Design review of a nanobody against ribosomal protein uS17

A phenylalanine in a loop near the N terminus was the most distinctive residue of the site on uS17, a protein of the bacterial small ribosomal subunit. Beside that loop lay strands bearing a mix of hydrophobic and basic side chains. Every structure and binding outcome here was computed, and none was measured.

Target sequence: MSERGFNRTIKGVVVSNKMDKTIVIRAERLVKHPVFHKYTRKHVKYMVHDEKNECKVGDTVIVMESRPLSRLKRWRMLRIVAKAE

Starting nanobody: EVQLVESGGGLVQTGDSLRLSCAASGSSEEFVIAAWFRQAPGKQRELVARVLIDGSTSYADFAKVRFTISRDTAKQTVYLQMSSLRPEDTAVYYCAVKLDLDPYWGQGTQVTVSS

Backbone model:
Amino acid sequence: MSERGFNRTIKGVVVSNKMDKTIVIRAERLVKHPVFHKYTRKHVKYMVHDEKNECKVGDTVIVMESRPLSRLKRWRMLRIVAKAE
Amino acid sequence: EVQLVESGGGLVQTGDSLRLSCAASGSSEEFVIAAWFRQAPGKQRELVARVLIDGSTSYADFAKVRFTISRDTAKQTVYLQMSSLRPEDTAVYYCAVKLDLDPYWGQGTQVTVSS
């Protein structure tokens, strides 16, 4: 149920945190295969703004779609829901 | 299961102030997004104000000057302070929150502003 102004959120796992205030997450999407007409799972990477530099590789995070913060950053980190071991 | 209960609505006159409250129960986790929406008769539901877990806020153009969203994390309550109310603010006001991916909605509270 999407409402105007109620931004999309996604969950993903941090795979890189090497840049200042920026992480890369991997999230799973269901993608319909164009030939076999079956859904497959595809991993997609997103560049995410982490204002406080608090995420570490392996963390599971909730991120929100936002206005572009840079050419590639359209997401911002909201919460770490599970930390890496 | 998260449950939201709105309160504070009612009948007021043009120029009055109201404070809406939205009490959440059923979860101890902090919401990543909390928001107020409104729906006037015959219109689509529209965002009034939103507050994120980091405390940042945003407002619809009609609300920027007159309305303030806030929350009390300890009480899991979201507020909307409305001032200088006008007849066009008449609507059912809904509280909505996201804990993670799916939103939860309250039942709504009626605000009626008479001239």
């Amino acid at each position: 149920m999407s409402e105007r102004g109620f931004n999309r959120t996604i969950k993903g796992v941090v795979v890189s945190n090497k840049m200042d205030k920026t992480i890369v997450i991997r999230a799973e999407r269901l993608v319909k295969h164009p030939v076999f007409h079956k859904y497959t799972r595809k991993h997609v990477k997103y560049m995410v703004h982490d204002e406080k530099n608090e995420c570490k590789v392996g963390d599971t995070v909730i991120v929100m779609e936002s206005r572009p913060l840079s050419r590639l950053k359209r997401w911002r980190m909201l919460r770490i829901v599970a930390k890496a071991e | 299961e998260v449950q939201l209960v709105e309160s504070g609505g009612g009948l007021v006159q043009t120029g009055d102030s109201l404070r809406l409250s939205c009490a959440a129960s059923g979860s101890s986790e902090e919401f990543v997004i909390a928001a107020w929406f409104r729906q006037a008769p015959g219109k689509q539901r529209e965002l009034v104000a939103r507050v994120l877990i980091d405390g940042s806020t945003s407002y619809a153009d009609f609300a920027k000057v007159r309305f303030t969203i806030s929350r009390d994390t300890a009480k899991q309550t979201v507020y909307l302070q409305m001032s200088s109310l006008r007849p066009e603010d008449t609507a059912v006001y809904y509280c909505a929150v996201k804990l993670d991916l799916d939103p939860y909605w309250g039942q709504g509270t009626q605000v009626t502003v008479s001239s």

Numbering runs sequentially along each chain, without an antibody scheme. At the start, the target's Phe6 was surrounded by binder Ile33, Phe37, Ala96, Lys98 and Pro103. CDR1 met target Leu78 and Arg79, CDR2 reached Met64, Arg76 and Leu78, and CDR3 lay along Thr9 to Lys11. A script chose the swaps, and each trial was compared with the baseline, the best design up to that point.

Trial 1. With glutamate 30 to proline in CDR1 and leucine 52 to isoleucine in CDR2, the binder was predicted to hold the target about as avidly as the baseline. Position 30 hydrogen-bonded to target Arg79 through its backbone, and proline preserved that bond. Isoleucine rested against target Met64 as leucine had, so the interface chemistry hardly changed. Neither swap was kept.

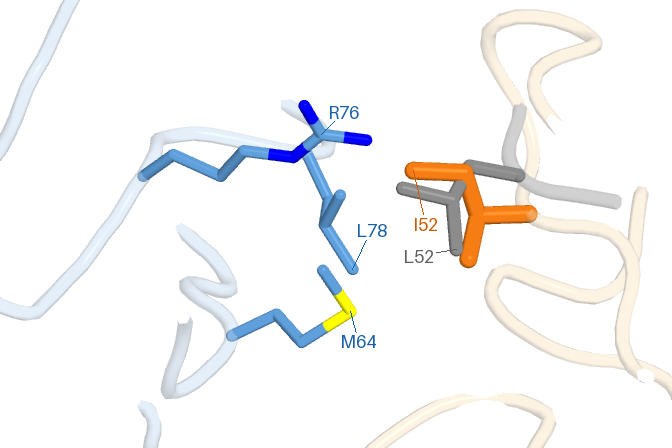
Leucine 52 to isoleucine near Met64, Arg76 and Leu78, with the old side chain gray, the new one orange and target residues blue. The close-ups each come from a single predicted structure, whose polar contacts are dashed; the text counts only contacts that most of the models share.

Trial 2. The computed outcome for alanine 35 to glycine in CDR1, with serine 58 to alanine in CDR2, was a gain. Position 35 only grazed target Phe6 in either form, and position 58 had no lasting contact. Nearby, binder Arg50 traded its hydrogen bond with target Asn7 for contact with Phe6, and Phe37 replaced Leu47 against target Gly5. Removing a methyl group may have let the target loop settle differently, though neither swap was tested alone. Both entered the baseline.

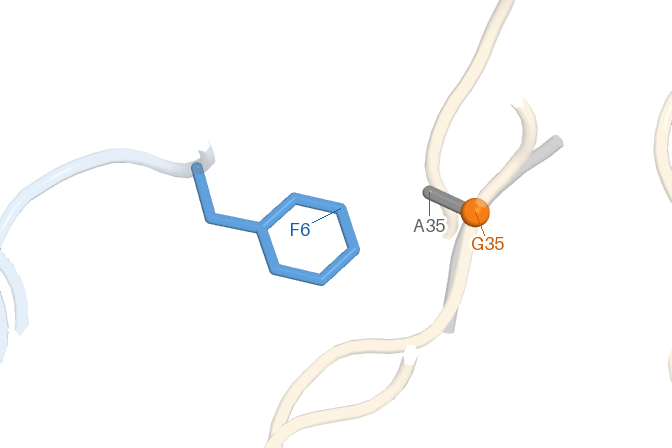
Alanine 35 to glycine beside target Phe6.

Trial 3. The variant with isoleucine 33 to valine in CDR1 and leucine 101 to glutamate in CDR3 was expected to bind about as strongly as the baseline. The shorter valine still touched target Phe6 but no longer reached Met64. Glutamate kept leucine's contact with target Ile10, and it also lay against Lys11 and hydrogen-bonded to its backbone. A loss and a gain may have cancelled, or both may have been minor. The baseline stood.

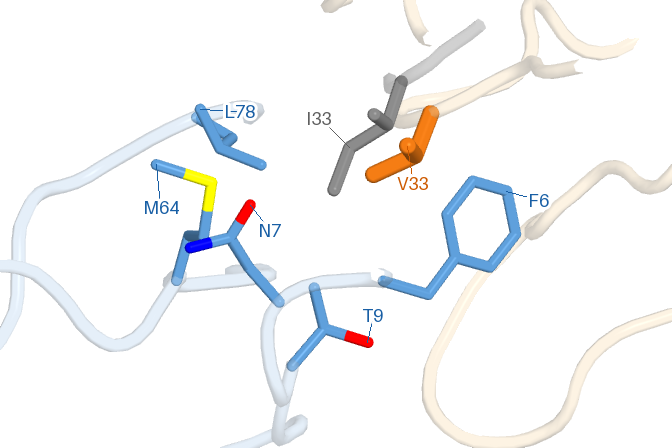
Isoleucine 33 to valine among target Phe6, Met64 and Leu78.

Trial 4. For glutamate 30 to proline alone, the affinity prediction showed no real departure from the baseline. The backbone hydrogen bond to target Arg79 again survived. Although an acid near an arginine might look valuable, the glutamate side chain appeared to contribute little. The swap was not adopted here.

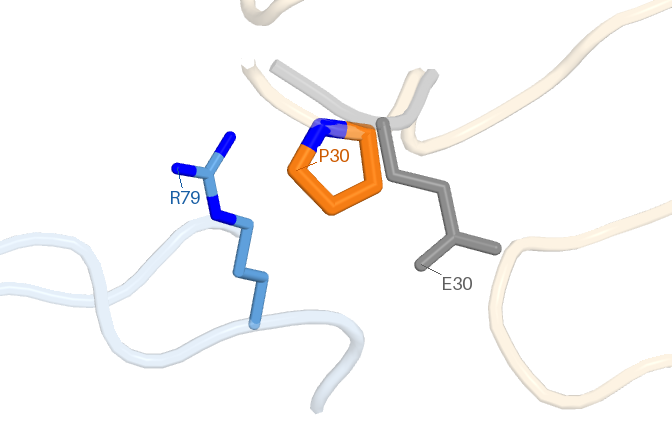
Glutamate 30 to proline beside target Arg79.

Trial 5. Combining glutamate 30 to proline with phenylalanine 31 to proline gave a binder predicted to hold the target more avidly than the baseline. Pro30 kept the backbone bond to target Arg79, and Pro31 brushed that arginine, whereas phenylalanine had made no persistent contact. Since Pro30 alone had been neutral, the difference pointed to Pro31, at least in its company. Proline restricts the backbone, so the pair may have steadied CDR1 in a useful shape. Both were carried forward.

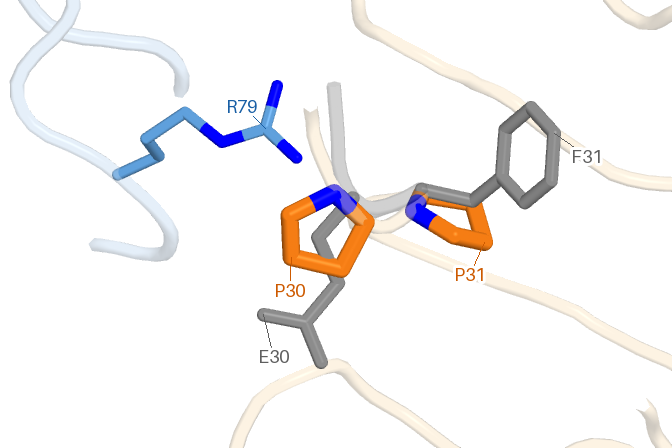
Glutamate 30 to proline and phenylalanine 31 to proline beside target Arg79.

Trial 6. For glutamate 29 to aspartate with isoleucine 33 to arginine, both in CDR1, the modelled outcome was a large loss. The nanobody took up a different pose. Asp29 met target His43, away from the light contact glutamate had made with Arg79, and Arg33 formed a salt bridge with target Glu85. A long, charged side chain probably suited the hydrophobic space between target Phe6 and Met64 poorly, although the aspartate could have contributed. Both were discarded.

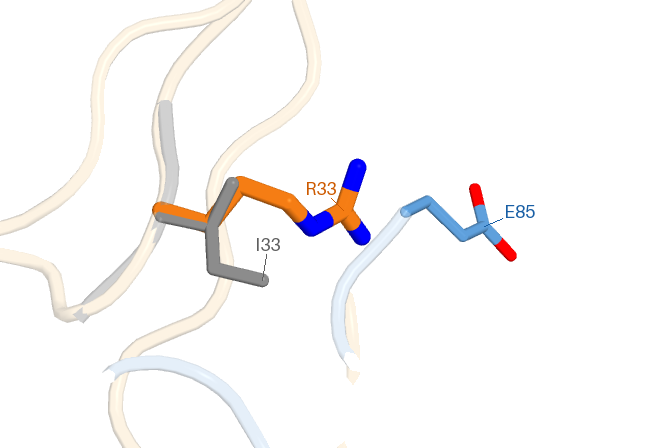
Isoleucine 33 to arginine with target Glu85, the old binder laid onto the new pose.

Trial 7. The variant carrying arginine 50 to glycine in CDR2 and aspartate 100 to isoleucine in CDR3 was predicted to bind far less strongly. No reliable placement on the target emerged. In the baseline, Arg50 had leaned on target Met1 and Phe6, while Asp100 had touched Ile62 and made a backbone hydrogen bond to Thr9. Losing a large side chain by the loop or an acid near the basic strands could each have been costly. Neither swap was retained.

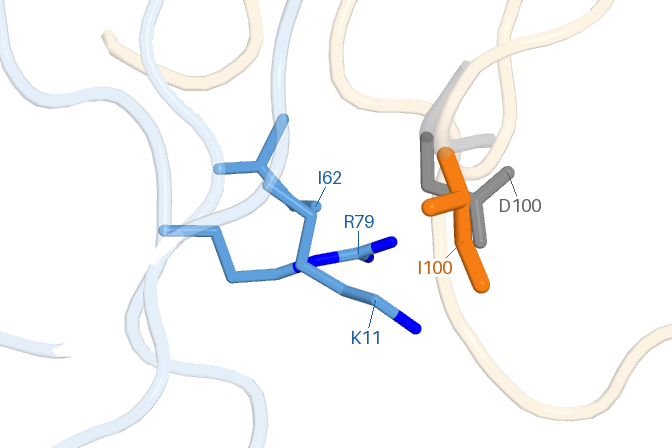
Aspartate 100 to isoleucine near target Lys11, Ile62 and Arg79.

Trial 8. For leucine 52 to valine with serine 56 to glycine, both in CDR2, predicted affinity stayed about level with the baseline. Valine held on to target Met64 and exchanged contact with Arg76 for Leu78. Glycine gave up the serine's hydrogen bond to Arg76, while elsewhere binder Asp100 gained a salt bridge with target Lys11. The serine's bond therefore seemed dispensable, or at least replaceable. The baseline was unchanged.

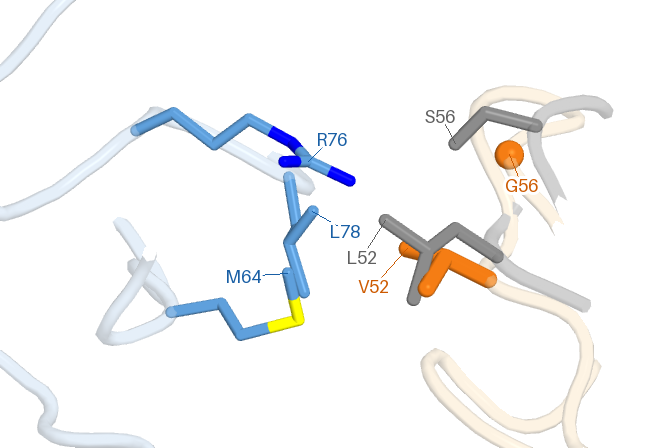
Leucine 52 to valine and serine 56 to glycine near target Met64, Arg76 and Leu78.

Trial 9. With glutamate 29 to leucine in CDR1 and aspartate 102 to threonine in CDR3, the binder was expected to hold the target more avidly than the baseline. Position 29 merely skimmed target Arg79 before and after, and position 102 made no regular contact. The contacts did not explain the gain, but it suggested that acids were not automatically useful against this basic target. Both swaps joined the baseline.

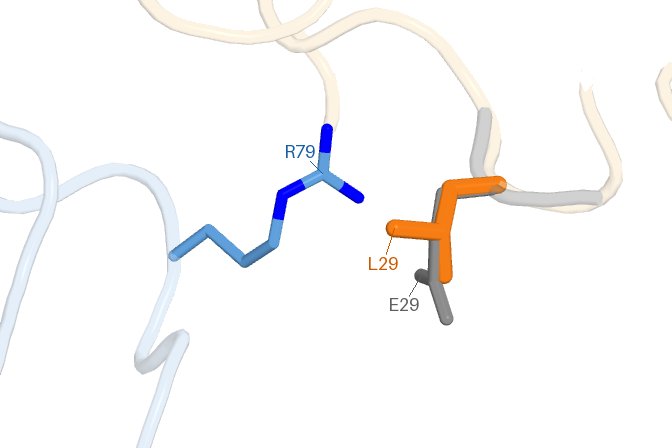
Glutamate 29 to leucine beside target Arg79.

Trial 10. The computed result for isoleucine 33 to leucine in CDR1, with valine 97 to leucine in CDR3, was a large loss. Leu33 kept target Phe6 but lost Met64, and position 97 remained at the fringe of Phe6. Binder Asp100 also lost a salt bridge it made with target Arg79 in the current baseline. Val33 had lost Met64 without a net penalty, so that contact alone was an unlikely explanation. The larger Leu97 may have disturbed CDR3, but the swaps were not separated, and both were dropped.

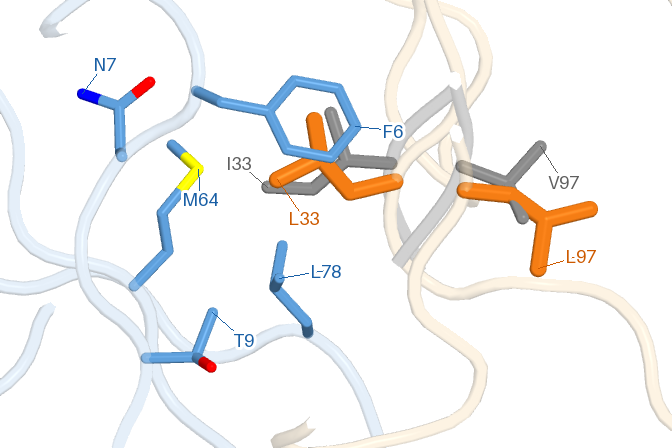
Isoleucine 33 to leucine and valine 97 to leucine near target Phe6, Thr9 and Met64.

Trial 11. The variant with glycine 35 to asparagine in CDR1 and leucine 101 to isoleucine in CDR3 was modelled as binding far less strongly. It could not be positioned on the target with any certainty. Leu101 had spanned target Thr9, Ile10, Lys11 and Isoleucine's branching next to the backbone may have spoiled that fit, or asparagine may have put unwelcome polar bulk beside target Phe6. The baseline kept Gly35 and Leu101.

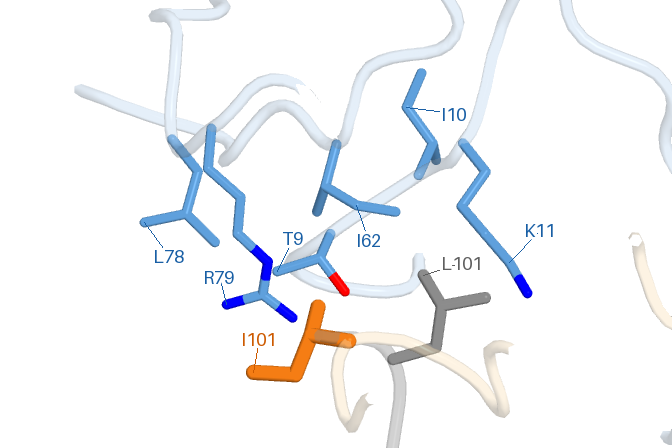
Leucine 101 to isoleucine near target Thr9, Ile10, Lys11 and Ile62.

Trial 12. For leucine 52 to methionine in CDR2 with valine 97 to leucine in CDR3, the affinity prediction was a steep decline. Methionine kept target Met64 but lost Arg76, as valine had done without evident harm. Leu97 again made only glancing contact with target Phe6, and its neighbor Lys98 lost contact with target Thr9. Both variants containing Leu97 had now fared badly and shed a CDR3 contact, which made it the likelier cause without proving it. Neither swap went forward.

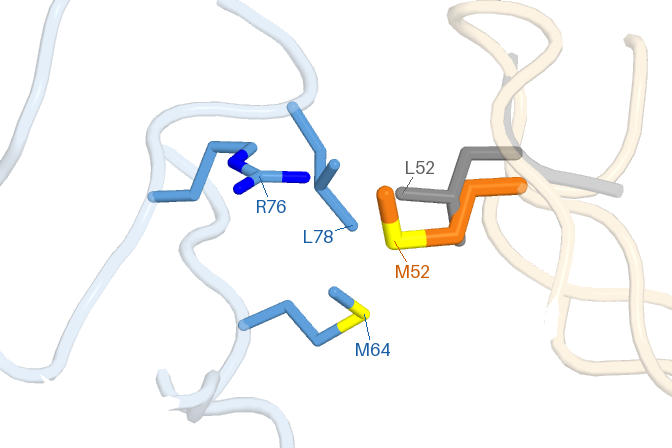
Leucine 52 to methionine near target Met64, Arg76 and Leu78.

Trial 13. With aspartate 54 to serine in CDR2 and aspartate 100 to valine in CDR3, the binder was predicted to hold the target far less avidly than the baseline. Ser54 lost the salt bridge to target Arg76. Val100 retained the backbone bond to target Thr9 and the contact with Ile62, but could not pair with Arg79, and binder Leu101 slipped off Ile62. Unlike the acids removed in trial 9, these were engaged with arginines, which probably explained the cost. Both aspartates stayed.

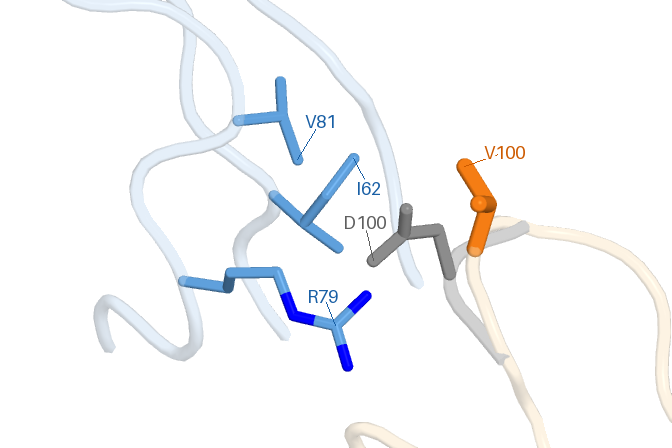
Aspartate 100 to valine near target Ile62, Arg79 and Val81.

Trial 14. The modelled outcome for valine 32 to glycine in CDR1, with serine 56 to asparagine in CDR2, was a large loss. Valine had nestled against target Leu78 and Arg79, and glycine reached neither. Binder Pro30 lost its backbone bond to Arg79, and Ile53 lost Leu78. Position 56 stayed in marginal contact with target Arg76, so the missing valine, plausibly a support for both loops, was the more likely cause. The pair was rejected.

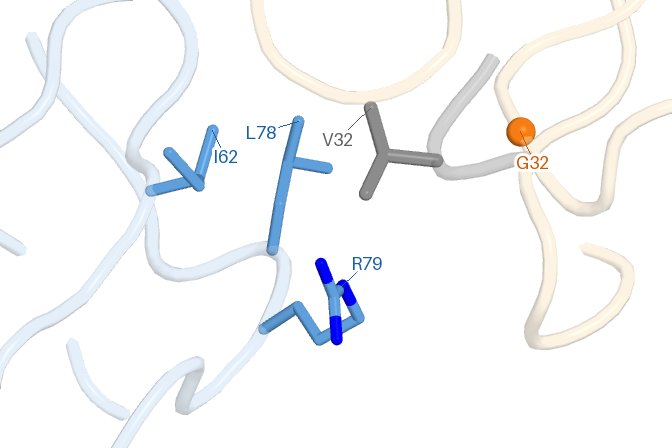
Valine 32 to glycine near target Ile62, Leu78 and Arg79.

Trial 15. The variant with proline 103 to aspartate in CDR3 was expected to bind more strongly than the baseline. Proline by then had no stable target contact, and aspartate only brushed target Phe6. Binder Lys98 even lost its hydrogen bonds to target Thr9 and the Asn7 backbone. The gain belonged to this one swap, yet the contacts did not account for it. A freer CDR3 backbone was one possibility. Asp103 entered the baseline.

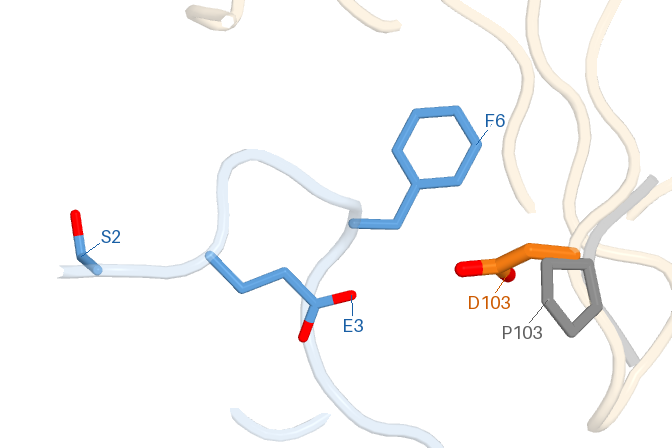
Proline 103 to aspartate near target Ser2, Glu3 and Phe6.

Trial 16. For isoleucine 53 to phenylalanine in CDR2 with aspartate 100 to isoleucine in CDR3, computed affinity fell far below the baseline. The aromatic ring lay against target Arg79, abandoning isoleucine's contact with Leu78. Ile100 behaved like Val100, keeping target Thr9 and Ile62 but losing the Arg79 salt bridge, and binder Leu101 again left Ile62. The repetition implicated the missing carboxylate, although Phe53 may have added to the damage. Neither swap was kept.

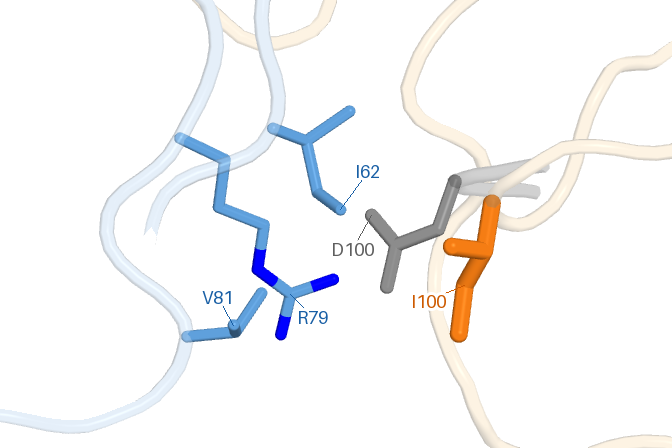
Aspartate 100 to isoleucine near target Ile62, Arg79 and Val81.

Trial 17. With glycine 35 to leucine in CDR1, the binder was predicted to hold the target less avidly than the baseline. Leucine made firm contact with target Phe6, but binder Ile33 lost that ring, and framework residues Phe37 and Arg45 lost their hold on target Arg4. The added bulk apparently displaced the target loop, consistent with the earlier results for glycine and asparagine here. Gly35 remained.

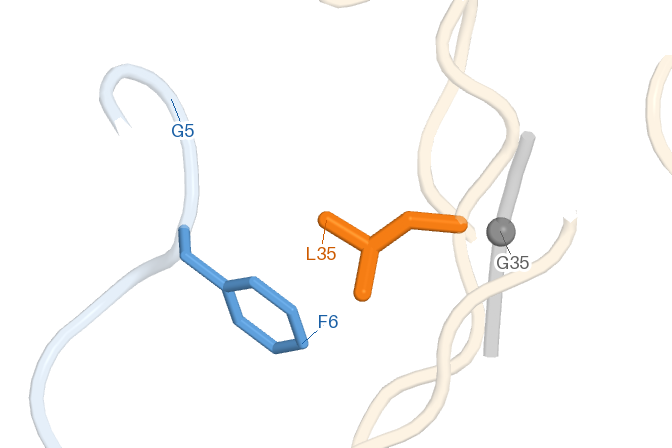
Glycine 35 to leucine beside target Gly5 and Phe6.

The best design overall came from trial 15 and carried Leu29, Pro30, Pro31, Gly35, Ala58, Thr102 and Asp103. It was predicted to bind far better than the starting nanobody, with a confidently modelled interface.

Final nanobody: EVQLVESGGGLVQTGDSLRLSCAASGSSLPPVIAGWFRQAPGKQRELVARVLIDGSTAYADFAKVRFTISRDTAKQTVYLQMSSLRPEDTAVYYCAVKLDLTDYWGQGTQVTVSS

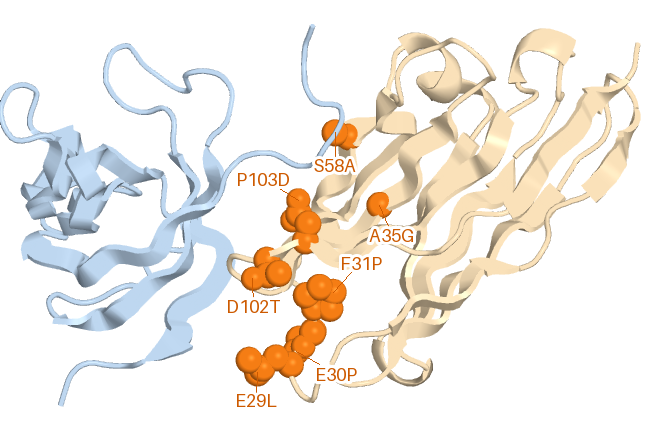
The whole final complex, with the target pale blue, the binder pale orange and side chains that differ from the start as orange spheres.

The predictions favored a roomy, largely nonpolar cradle for target Phe6, formed by binder Ile33, Phe37, Ala96 and Lys98, with glycine at 35. Along the strands they favored aliphatic side chains: Val32 and Ile53 against target Leu78, leucine, isoleucine or valine at 52 against Met64, and Leu101 across Thr9 to Lys11, where glutamate also appeared tolerable. They favored acids with direct partners, binder Asp54 for target Arg76 and Asp100 for Arg79, along with backbone hydrogen bonds from positions 30 and 100. The proline pair in CDR1 and Asp103 helped despite adding little contact.

The predictions argued against bulk at binder position 35 and, less certainly because those swaps came in pairs, against arginine at 33, glycine at 32, leucine at 97 and hydrophobic replacements for Asp100.